Student: This site on zebrafish WD repeat domain-containing protein 83 mixes acidic, basic and hydrophobic side chains, mostly on loops. How does a nanobody complement such varied chemistry?

The target is: MAFPQPRPQAPQLPQHLWRTVDCQQGAVRAVRFNADGNYLLTCGSDKSLKLWSVSRGTLLKTYSGHGYEVLDADGSYDNSQLCSCSSDKTVILWDVASGQVTRKLRGHAGKVNCVQFNEEATVMLSGSIDGTVRCWDTRSRRMEPIQILDESQDGISSLKVSEHELLTGSVDGRVRRYDLRMGQLQVDYIGSPITCVCFSRDGQCTLSSSLDSTVRLLDKSTGEMLGEYSGHVNKGYKLDCCLTDKDTHVLSCSEDGHVYYWDLVEGSLTLKLPVGKAVVQSLSFHPTEPRLLTSMEGRVQVWGAEPEDAAENES

The starting nanobody is: QVQLVETGGGLVQPGGSLRLSCTASGFTFRTYWMSWVRQAPGKGLEWLSGISTGGSTTYYADSVKGRFTISRDNAKNTLYLQMNSLQPDDTAVYFCARLPDKWRLPYGSFDYWGQGTQVTVSS

Computed backbone of the complex, before any changes:
Amino acid sequence: MAFPQPRPQAPQLPQHLWRTVDCQQGAVRAVRFNADGNYLLTCGSDKSLKLWSVSRGTLLKTYSGHGYEVLDADGSYDNSQLCSCSSDKTVILWDVASGQVTRKLRGHAGKVNCVQFNEEATVMLSGSIDGTVRCWDTRSRRMEPIQILDESQDGISSLKVSEHELLTGSVDGRVRRYDLRMGQLQVDYIGSPITCVCFSRDGQCTLSSSLDSTVRLLDKSTGEMLGEYSGHVNKGYKLDCCLTDKDTHVLSCSEDGHVYYWDLVEGSLTLKLPVGKAVVQSLSFHPTEPRLLTSMEGRVQVWGAEPEDAAENES
Amino acid sequence: QVQLVETGGGLVQPGGSLRLSCTASGFTFRTYWMSWVRQAPGKGLEWLSGISTGGSTTYYADSVKGRFTISRDNAKNTLYLQMNSLQPDDTAVYFCARLPDKWRLPYGSFDYWGQGTQVTVSS
Repeated sequence: MAFPQPRPQAPQLPQHLWRTVDCQQGAVRAVRFNADGNYLLTCGSDKSLKLWSVSRGTLLKTYSGHGYEVLDADGSYDNSQLCSCSSDKTVILWDVASGQVTRKLRGHAGKVNCVQFNEEATVMLSGSIDGTVRCWDTRSRRMEPIQILDESQDGISSLKVSEHELLTGSVDGRVRRYDLRMGQLQVDYIGSPITCVCFSRDGQCTLSSSLDSTVRLLDKSTGEMLGEYSGHVNKGYKLDCCLTDKDTHVLSCSEDGHVYYWDLVEGSLTLKLPVGKAVVQSLSFHPTEPRLLTSMEGRVQVWGAEPEDAAENES
Repeated sequence: QVQLVETGGGLVQPGGSLRLSCTASGFTFRTYWMSWVRQAPGKGLEWLSGISTGGSTTYYADSVKGRFTISRDNAKNTLYLQMNSLQPDDTAVYFCARLPDKWRLPYGSFDYWGQGTQVTVSS
């Protein structure tokens, strides 16, 4: 019998600080990887949106045009466009290379909490505290939404798009999944204001965080609760949650300055990552690698699964 | 000009009921979380209840849970507090207050609140 060999059985979790970026944007309300994970977006309370190189930690461009805080942003799959949303009640479509505003879209009656492109970047979807989701055509000169979804009885806090499906989270304690192809709607009642929703990487589950300090994993097709994760603090903030790149763990921001990791299947706490002494407001997980972004106040940190390679030092 | 005007206070016997109203103007009422707070003589502010923008989610302090009910009518720009089973220690000035953003650290105070309405519970 040979000696046991090292095996990659332990989950690779981003727990080693690689980089700290002082964004100089006031508070960073949201941090987002772009589609390929090579760039990151920072949404500033100073009204700016900034694009950064992840590997170098360097500022690439600043996008100015919102009249109040930027609350969320997304990059198109081809890196040619950005969208953003703000407390100024608008959605902006940006040309990445020029930094120019392509469209400034009005219509929401209150702050816009979330925004995302569909996969083809032909549509932007925005969710507002006014209780509506609005769909905007990115290629048209028309400034009116092509569709308004008003099923929610309270504000929209989060949305995610996957193929033909739209997932929304509302202050009314419901997670809604729209089949945009078929015009069908599935509603899952959580019972506490939703702060973040997302799909699992395999597309079979939905994840939601809510103000009862609980993250829940549901079977997408049946609505059955598959997991429940708690121990963190989420009582008054729109905090992010997500799944790891391999769907092995559930993550959540927390008001106590940590990011919590739970084993997806067992539901046990695996790691309580100390980010700092303030609210960890936003996180984003790399699409394919065990790499995490966190925001806390005006600071963004990049976390990796192994200690940083000295050859990547930006000195 | 943001204005919040409380009405419905008065003198009531122990065990009695009152319904407070708060009429809002100068802002888009339906897009704001609202709260009721009170201040008894010689005491600090006590948060009582909060309600989401659409009214679908409500919160209560332990001291009033089961006795007080918060509600809102967004078509009338009005916030309500139904107070049942009132006791002498409920005597206070009652204020409605606007919370501009639930998704941030609580401010040291709400951004706007009214003049208040006096509630007195005595036999």

Tutor: We can compare each candidate with the template, the best design so far. Structures and binding effects alike are computed estimates, untested by experiment. Numbering is sequential along each chain and follows no antibody scheme.

Student: Does changing the binder's tryptophan 103 to leucine, in CDR3, hurt binding?

Tutor: Yes, it is predicted to hurt. Trp103 rests against the target's Ser157, Tyr237 and Lys238. The smaller leucine may cover that surface poorly, but this candidate cannot be placed reliably, so the cause is uncertain. Trp103 stays.

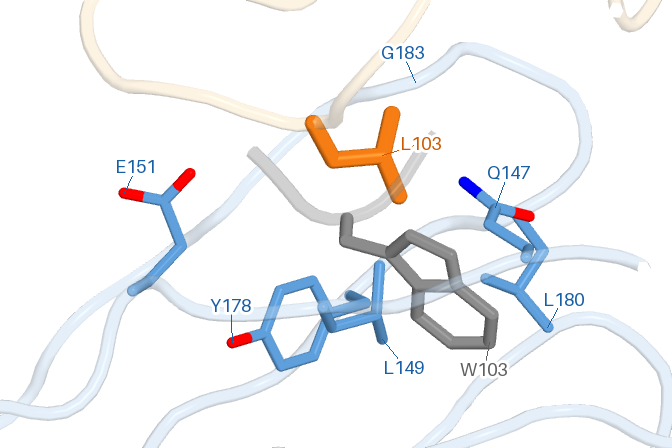
Tryptophan 103 to leucine, with the old binder overlaid on the new pose: old side chain gray, new one orange, and target residues, including Leu149, Tyr178 and Leu180, blue. These views use one predicted model apiece and draw its polar contacts as dashes; the text counts only contacts that most of the models share.

Student: With serine 56 to threonine, in CDR2, does the candidate bind more tightly than the template?

Tutor: Yes, modeled binding is tighter. Threonine keeps serine's hydrogen bonds to target Asp154 and its contact with Asp172, and also reaches Gln153. Its extra methyl group probably improves packing. Binder Arg104 also gains contact with target Tyr237. Thr56 joins the template.

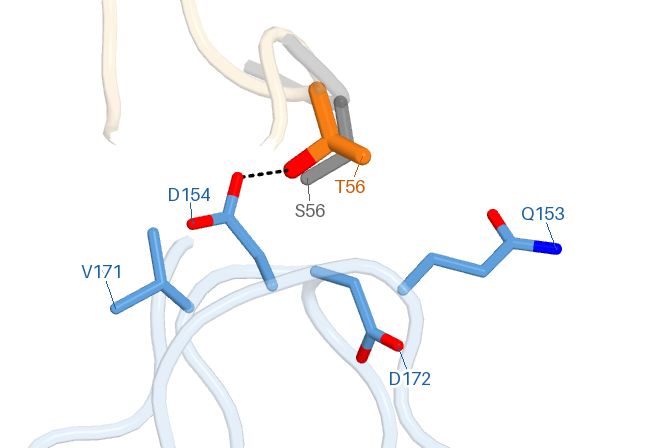
Serine 56 to threonine, with target Gln153, Asp154 and Asp172.

Student: Would lysine 102 to leucine, in CDR3, be a gain or a loss?

Tutor: Neither, by prediction. Both side chains lie against target Ile129, so leucine may simply stand in for lysine's hydrocarbon stem. Other contacts shift without net benefit, and Lys102 stays.

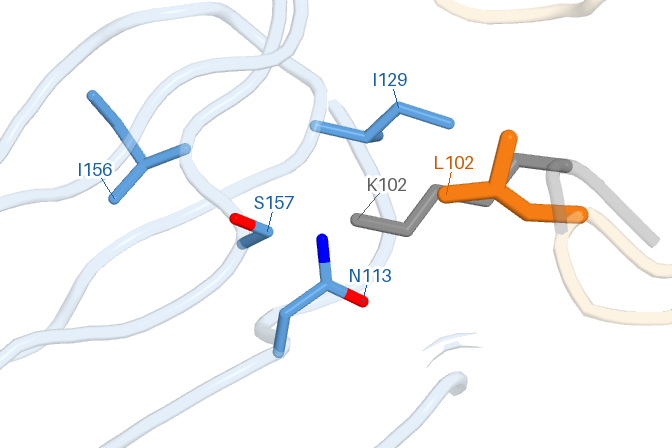
Lysine 102 to leucine, with target Asn113, Ile129 and Ser157.

Student: How does threonine 31 to glutamate, in CDR1, fare against the template?

Tutor: It is predicted to fare far worse. Thr31 nestles against target Ala109, Gly110 and Asp130. A longer, negative side chain could crowd that spot or repel Asp130, though no dependable pose shows this. Thr31 remains.

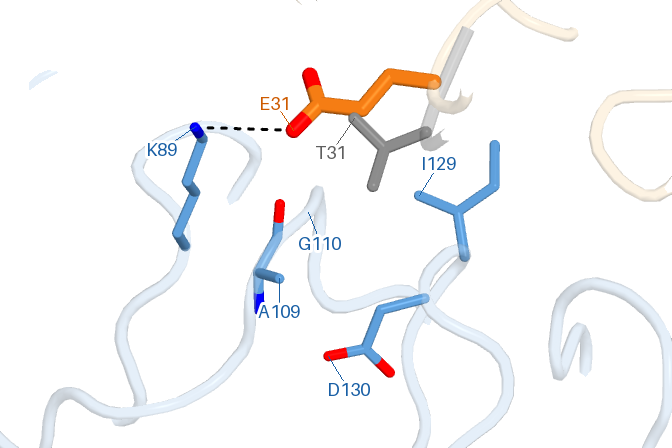
Threonine 31 to glutamate, with target Ala109, Gly110 and Asp130.

Student: Would a candidate with aspartate 101 to serine, in CDR3, outcompete the template?

Tutor: No, it is expected to lose by a wide margin, and its placement is uncertain. In the template, Asp101 only grazes target Lys111, which does not explain so large a loss. Asp101 is retained.

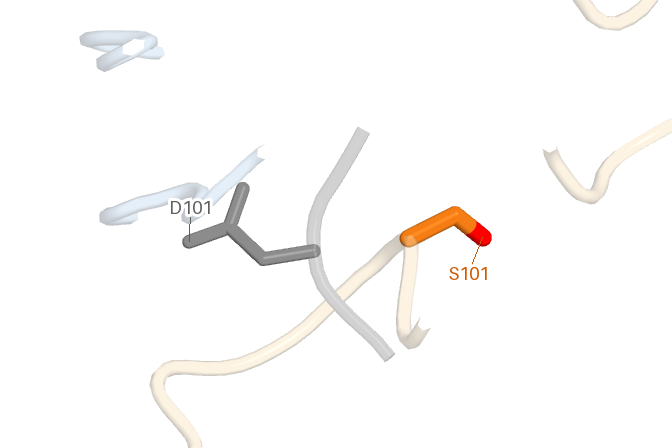
Aspartate 101 to serine, with the old binder overlaid on the new pose and no target residue near enough to draw.

Student: Does threonine 53 to lysine, in CDR2, hurt binding?

Tutor: Yes, predicted binding suffers greatly. Thr53 touches target Ile129 and hydrogen-bonds to Asp154 through both backbone and side chain. Lysine's charge might seem suited to aspartate, but its length plausibly disrupts this close fit. No convincing bound arrangement emerges, and Thr53 stays.

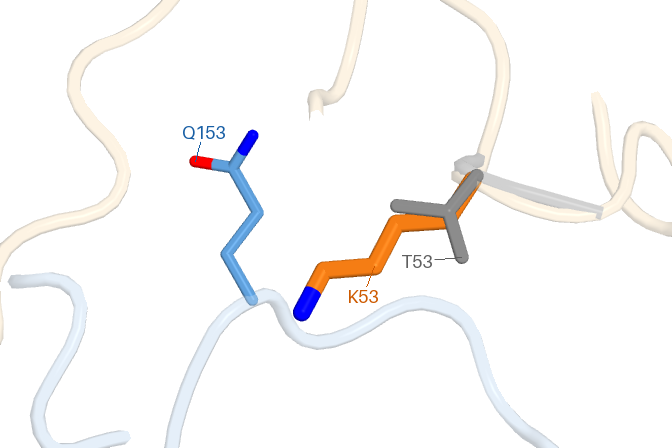
Threonine 53 to lysine, with target Gln153 and the old binder overlaid on the new pose.

Student: Does lysine 102 to histidine make the binder hold more tightly?

Tutor: Yes, in the model it does. Both residues contact target Ile129. The compact ring may sit there better than lysine or leucine, although the contacts do not settle why. His102 enters the template.

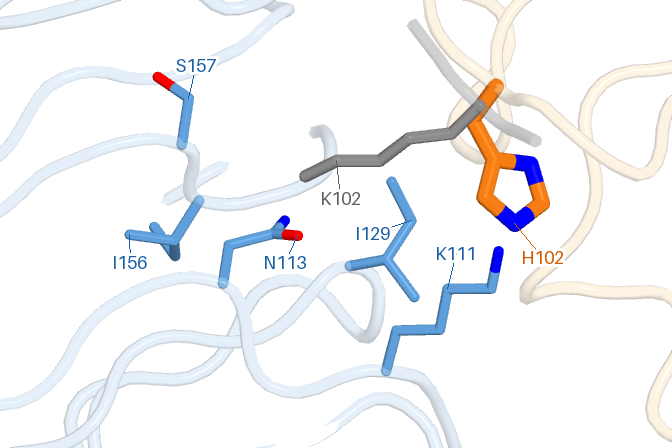
Lysine 102 to histidine, with target Lys111, Asn113 and Ile129.

Student: Would threonine 57 to arginine, in CDR2, be a gain or a loss?

Tutor: A large predicted loss. Thr57 hydrogen-bonds to the backbone of target Val171 and touches Pro193. Arginine keeps both, adding bonds to the Asp172 and Gly191 backbones. However, binder Trp33, Gly55 and Pro100 lose their respective contacts with target Val171, Asp154 and Lys111, which may outweigh the additions. Thr57 stays.

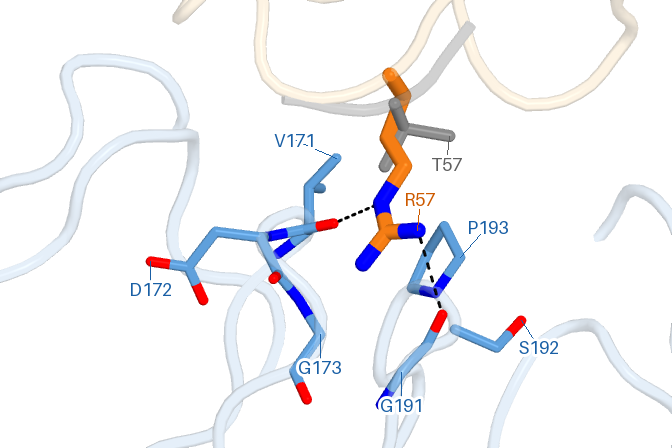
Threonine 57 to arginine, with target Val171, Asp172, Gly191 and Pro193.

Student: How does threonine 57 to histidine fare?

Tutor: Slightly worse, by prediction. Histidine hydrogen-bonds to the target's Val171 and Gly191 backbones and lies against Asp172 and Pro193. Binder Gly55 again loses its bond to target Asp154, suggesting that the new bonds come at a cost to the loop's fit. The template is unchanged.

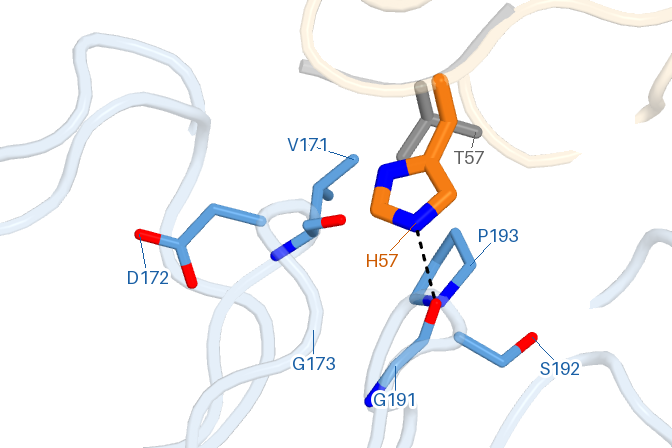
Threonine 57 to histidine, with target Val171, Gly191 and Pro193.

Student: Would a candidate with tryptophan 103 to glutamate outcompete the template?

Tutor: Plausibly not; the models look evenly matched. Glutamate gives up tryptophan's broad packing, which now includes target Val171, Thr195 and Leu211, and makes a backbone hydrogen bond to Lys111. New bonds from binder Thr31, Thr53 and Arg104 to the target backbone may compensate, so lost bulk alone cannot explain the leucine result. Trp103 stays.

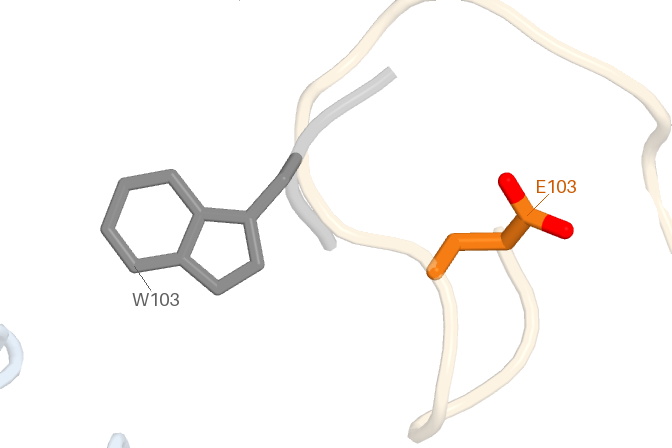
Tryptophan 103 to glutamate, with the old binder overlaid on the new pose and no target residue near enough to draw.

Student: Does threonine 57 to tyrosine hurt binding?

Tutor: No, it is predicted to help greatly. Tyrosine gives up the hydrogen bond to target Val171 but spans Pro193 and Leu211. Its broad ring probably suits these nonpolar residues better than arginine or histidine does. Elsewhere, binder Asp101 gains a salt bridge with target Arg29, and binder Leu105 a backbone bond with target Gly236. Tyr57 is carried forward.

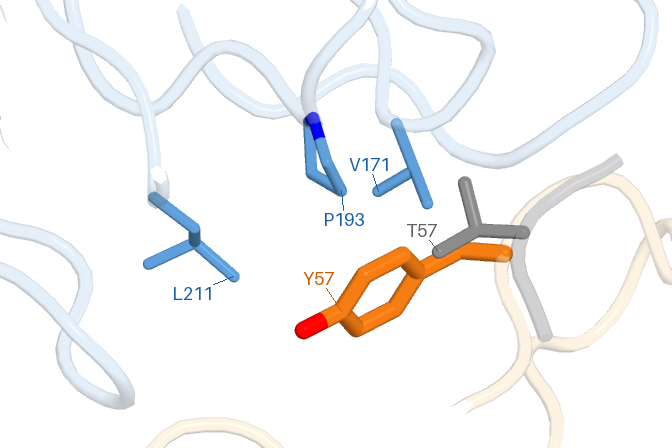
Threonine 57 to tyrosine, with target Val171, Pro193 and Leu211.

Student: With histidine 102 to glutamate, is binding tighter than the template's?

Tutor: Yes, computed binding is tighter. Glutamate preserves the contact with target Ile129 and adds a salt bridge to Lys111. That pairing likely drives the gain, even though binder Asp101 loses its bridge to target Arg29. Glu102 joins the template.

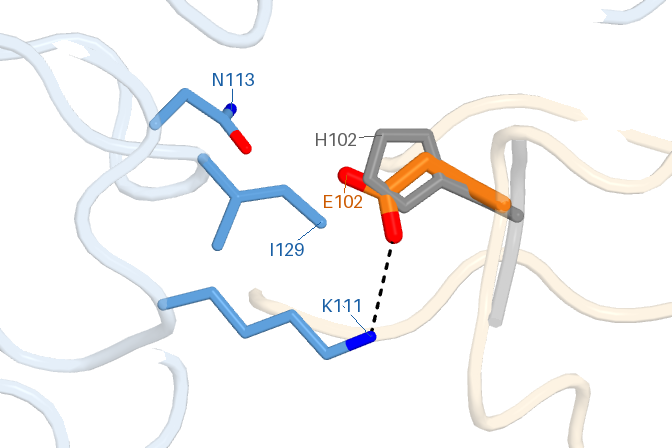
Histidine 102 to glutamate, with target Lys111, Asn113 and Ile129.

Student: Would glutamate 102 to lysine be a gain or a loss?

Tutor: A predicted loss. This replacement abandons target Lys111 and Ile129 and hydrogen-bonds to the Gly236 backbone instead, perhaps repelled by Lys111. Binder Arg104 and Leu105 also lose contacts around target Gly236 and Tyr237. Glu102 remains.

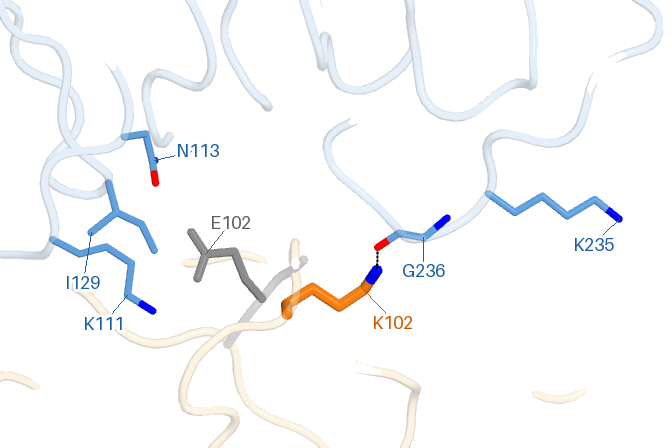
Glutamate 102 to lysine, with target Lys111, Ile129 and Gly236.

Student: How does arginine 104 to glutamine, in CDR3, fare?

Tutor: About equally, in the prediction. Both residues make a backbone bond with target Gly236 and lean on Tyr237. Glutamine removes a positive charge near target Arg29, and binder Asp101 regains its salt bridge there, yet no clear advantage follows. Arg104 stays.

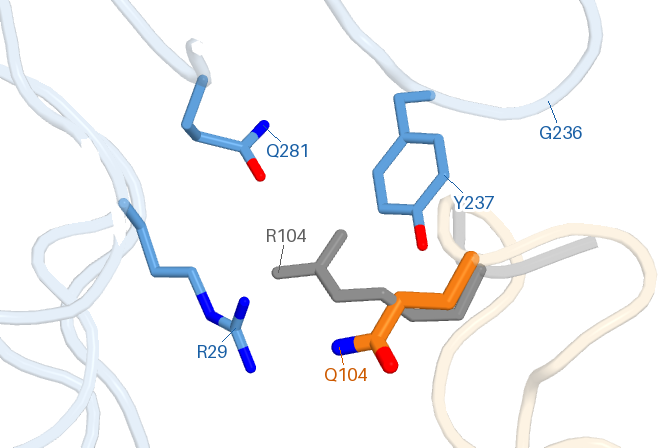
Arginine 104 to glutamine, with target Arg29, Gly236 and Tyr237.

Student: Which design ranks highest overall?

Tutor: The one combining serine 56 to threonine, threonine 57 to tyrosine and lysine 102 to glutamate. Its predicted binding is far better than the start's, and its interface is confidently modeled.

Its sequence is: QVQLVETGGGLVQPGGSLRLSCTASGFTFRTYWMSWVRQAPGKGLEWLSGISTGGTYTYYADSVKGRFTISRDNAKNTLYLQMNSLQPDDTAVYFCARLPDEWRLPYGSFDYWGQGTQVTVSS

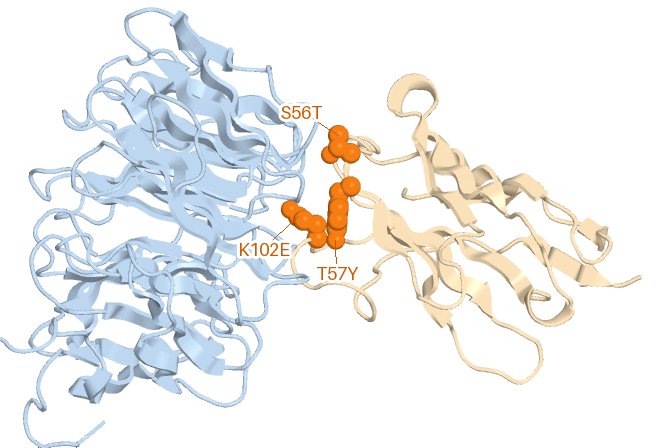
The final complex, with the target pale blue, the binder pale orange and side chains differing from the start as orange spheres.

Student: What does this target want from a binder?

Tutor: The predictions favor a CDR2 whose small residues, 52 through 56, hydrogen-bond to target Asp154, with threonines at 53 and 56. They favor tyrosine at binder position 57 against target Pro193 and Leu211, and glutamate at binder position 102 to meet target Lys111 and Ile129. Binder Thr31 and Asp101 are worth keeping. Its Trp103 supplies broad packing, although glutamate does about as well, and position 104 accepts arginine or glutamine.

In the binder, the predictions disfavor glutamate at 31, lysine at 53 or 102, serine at 101, leucine at 103, and arginine or, more mildly, histidine at 57.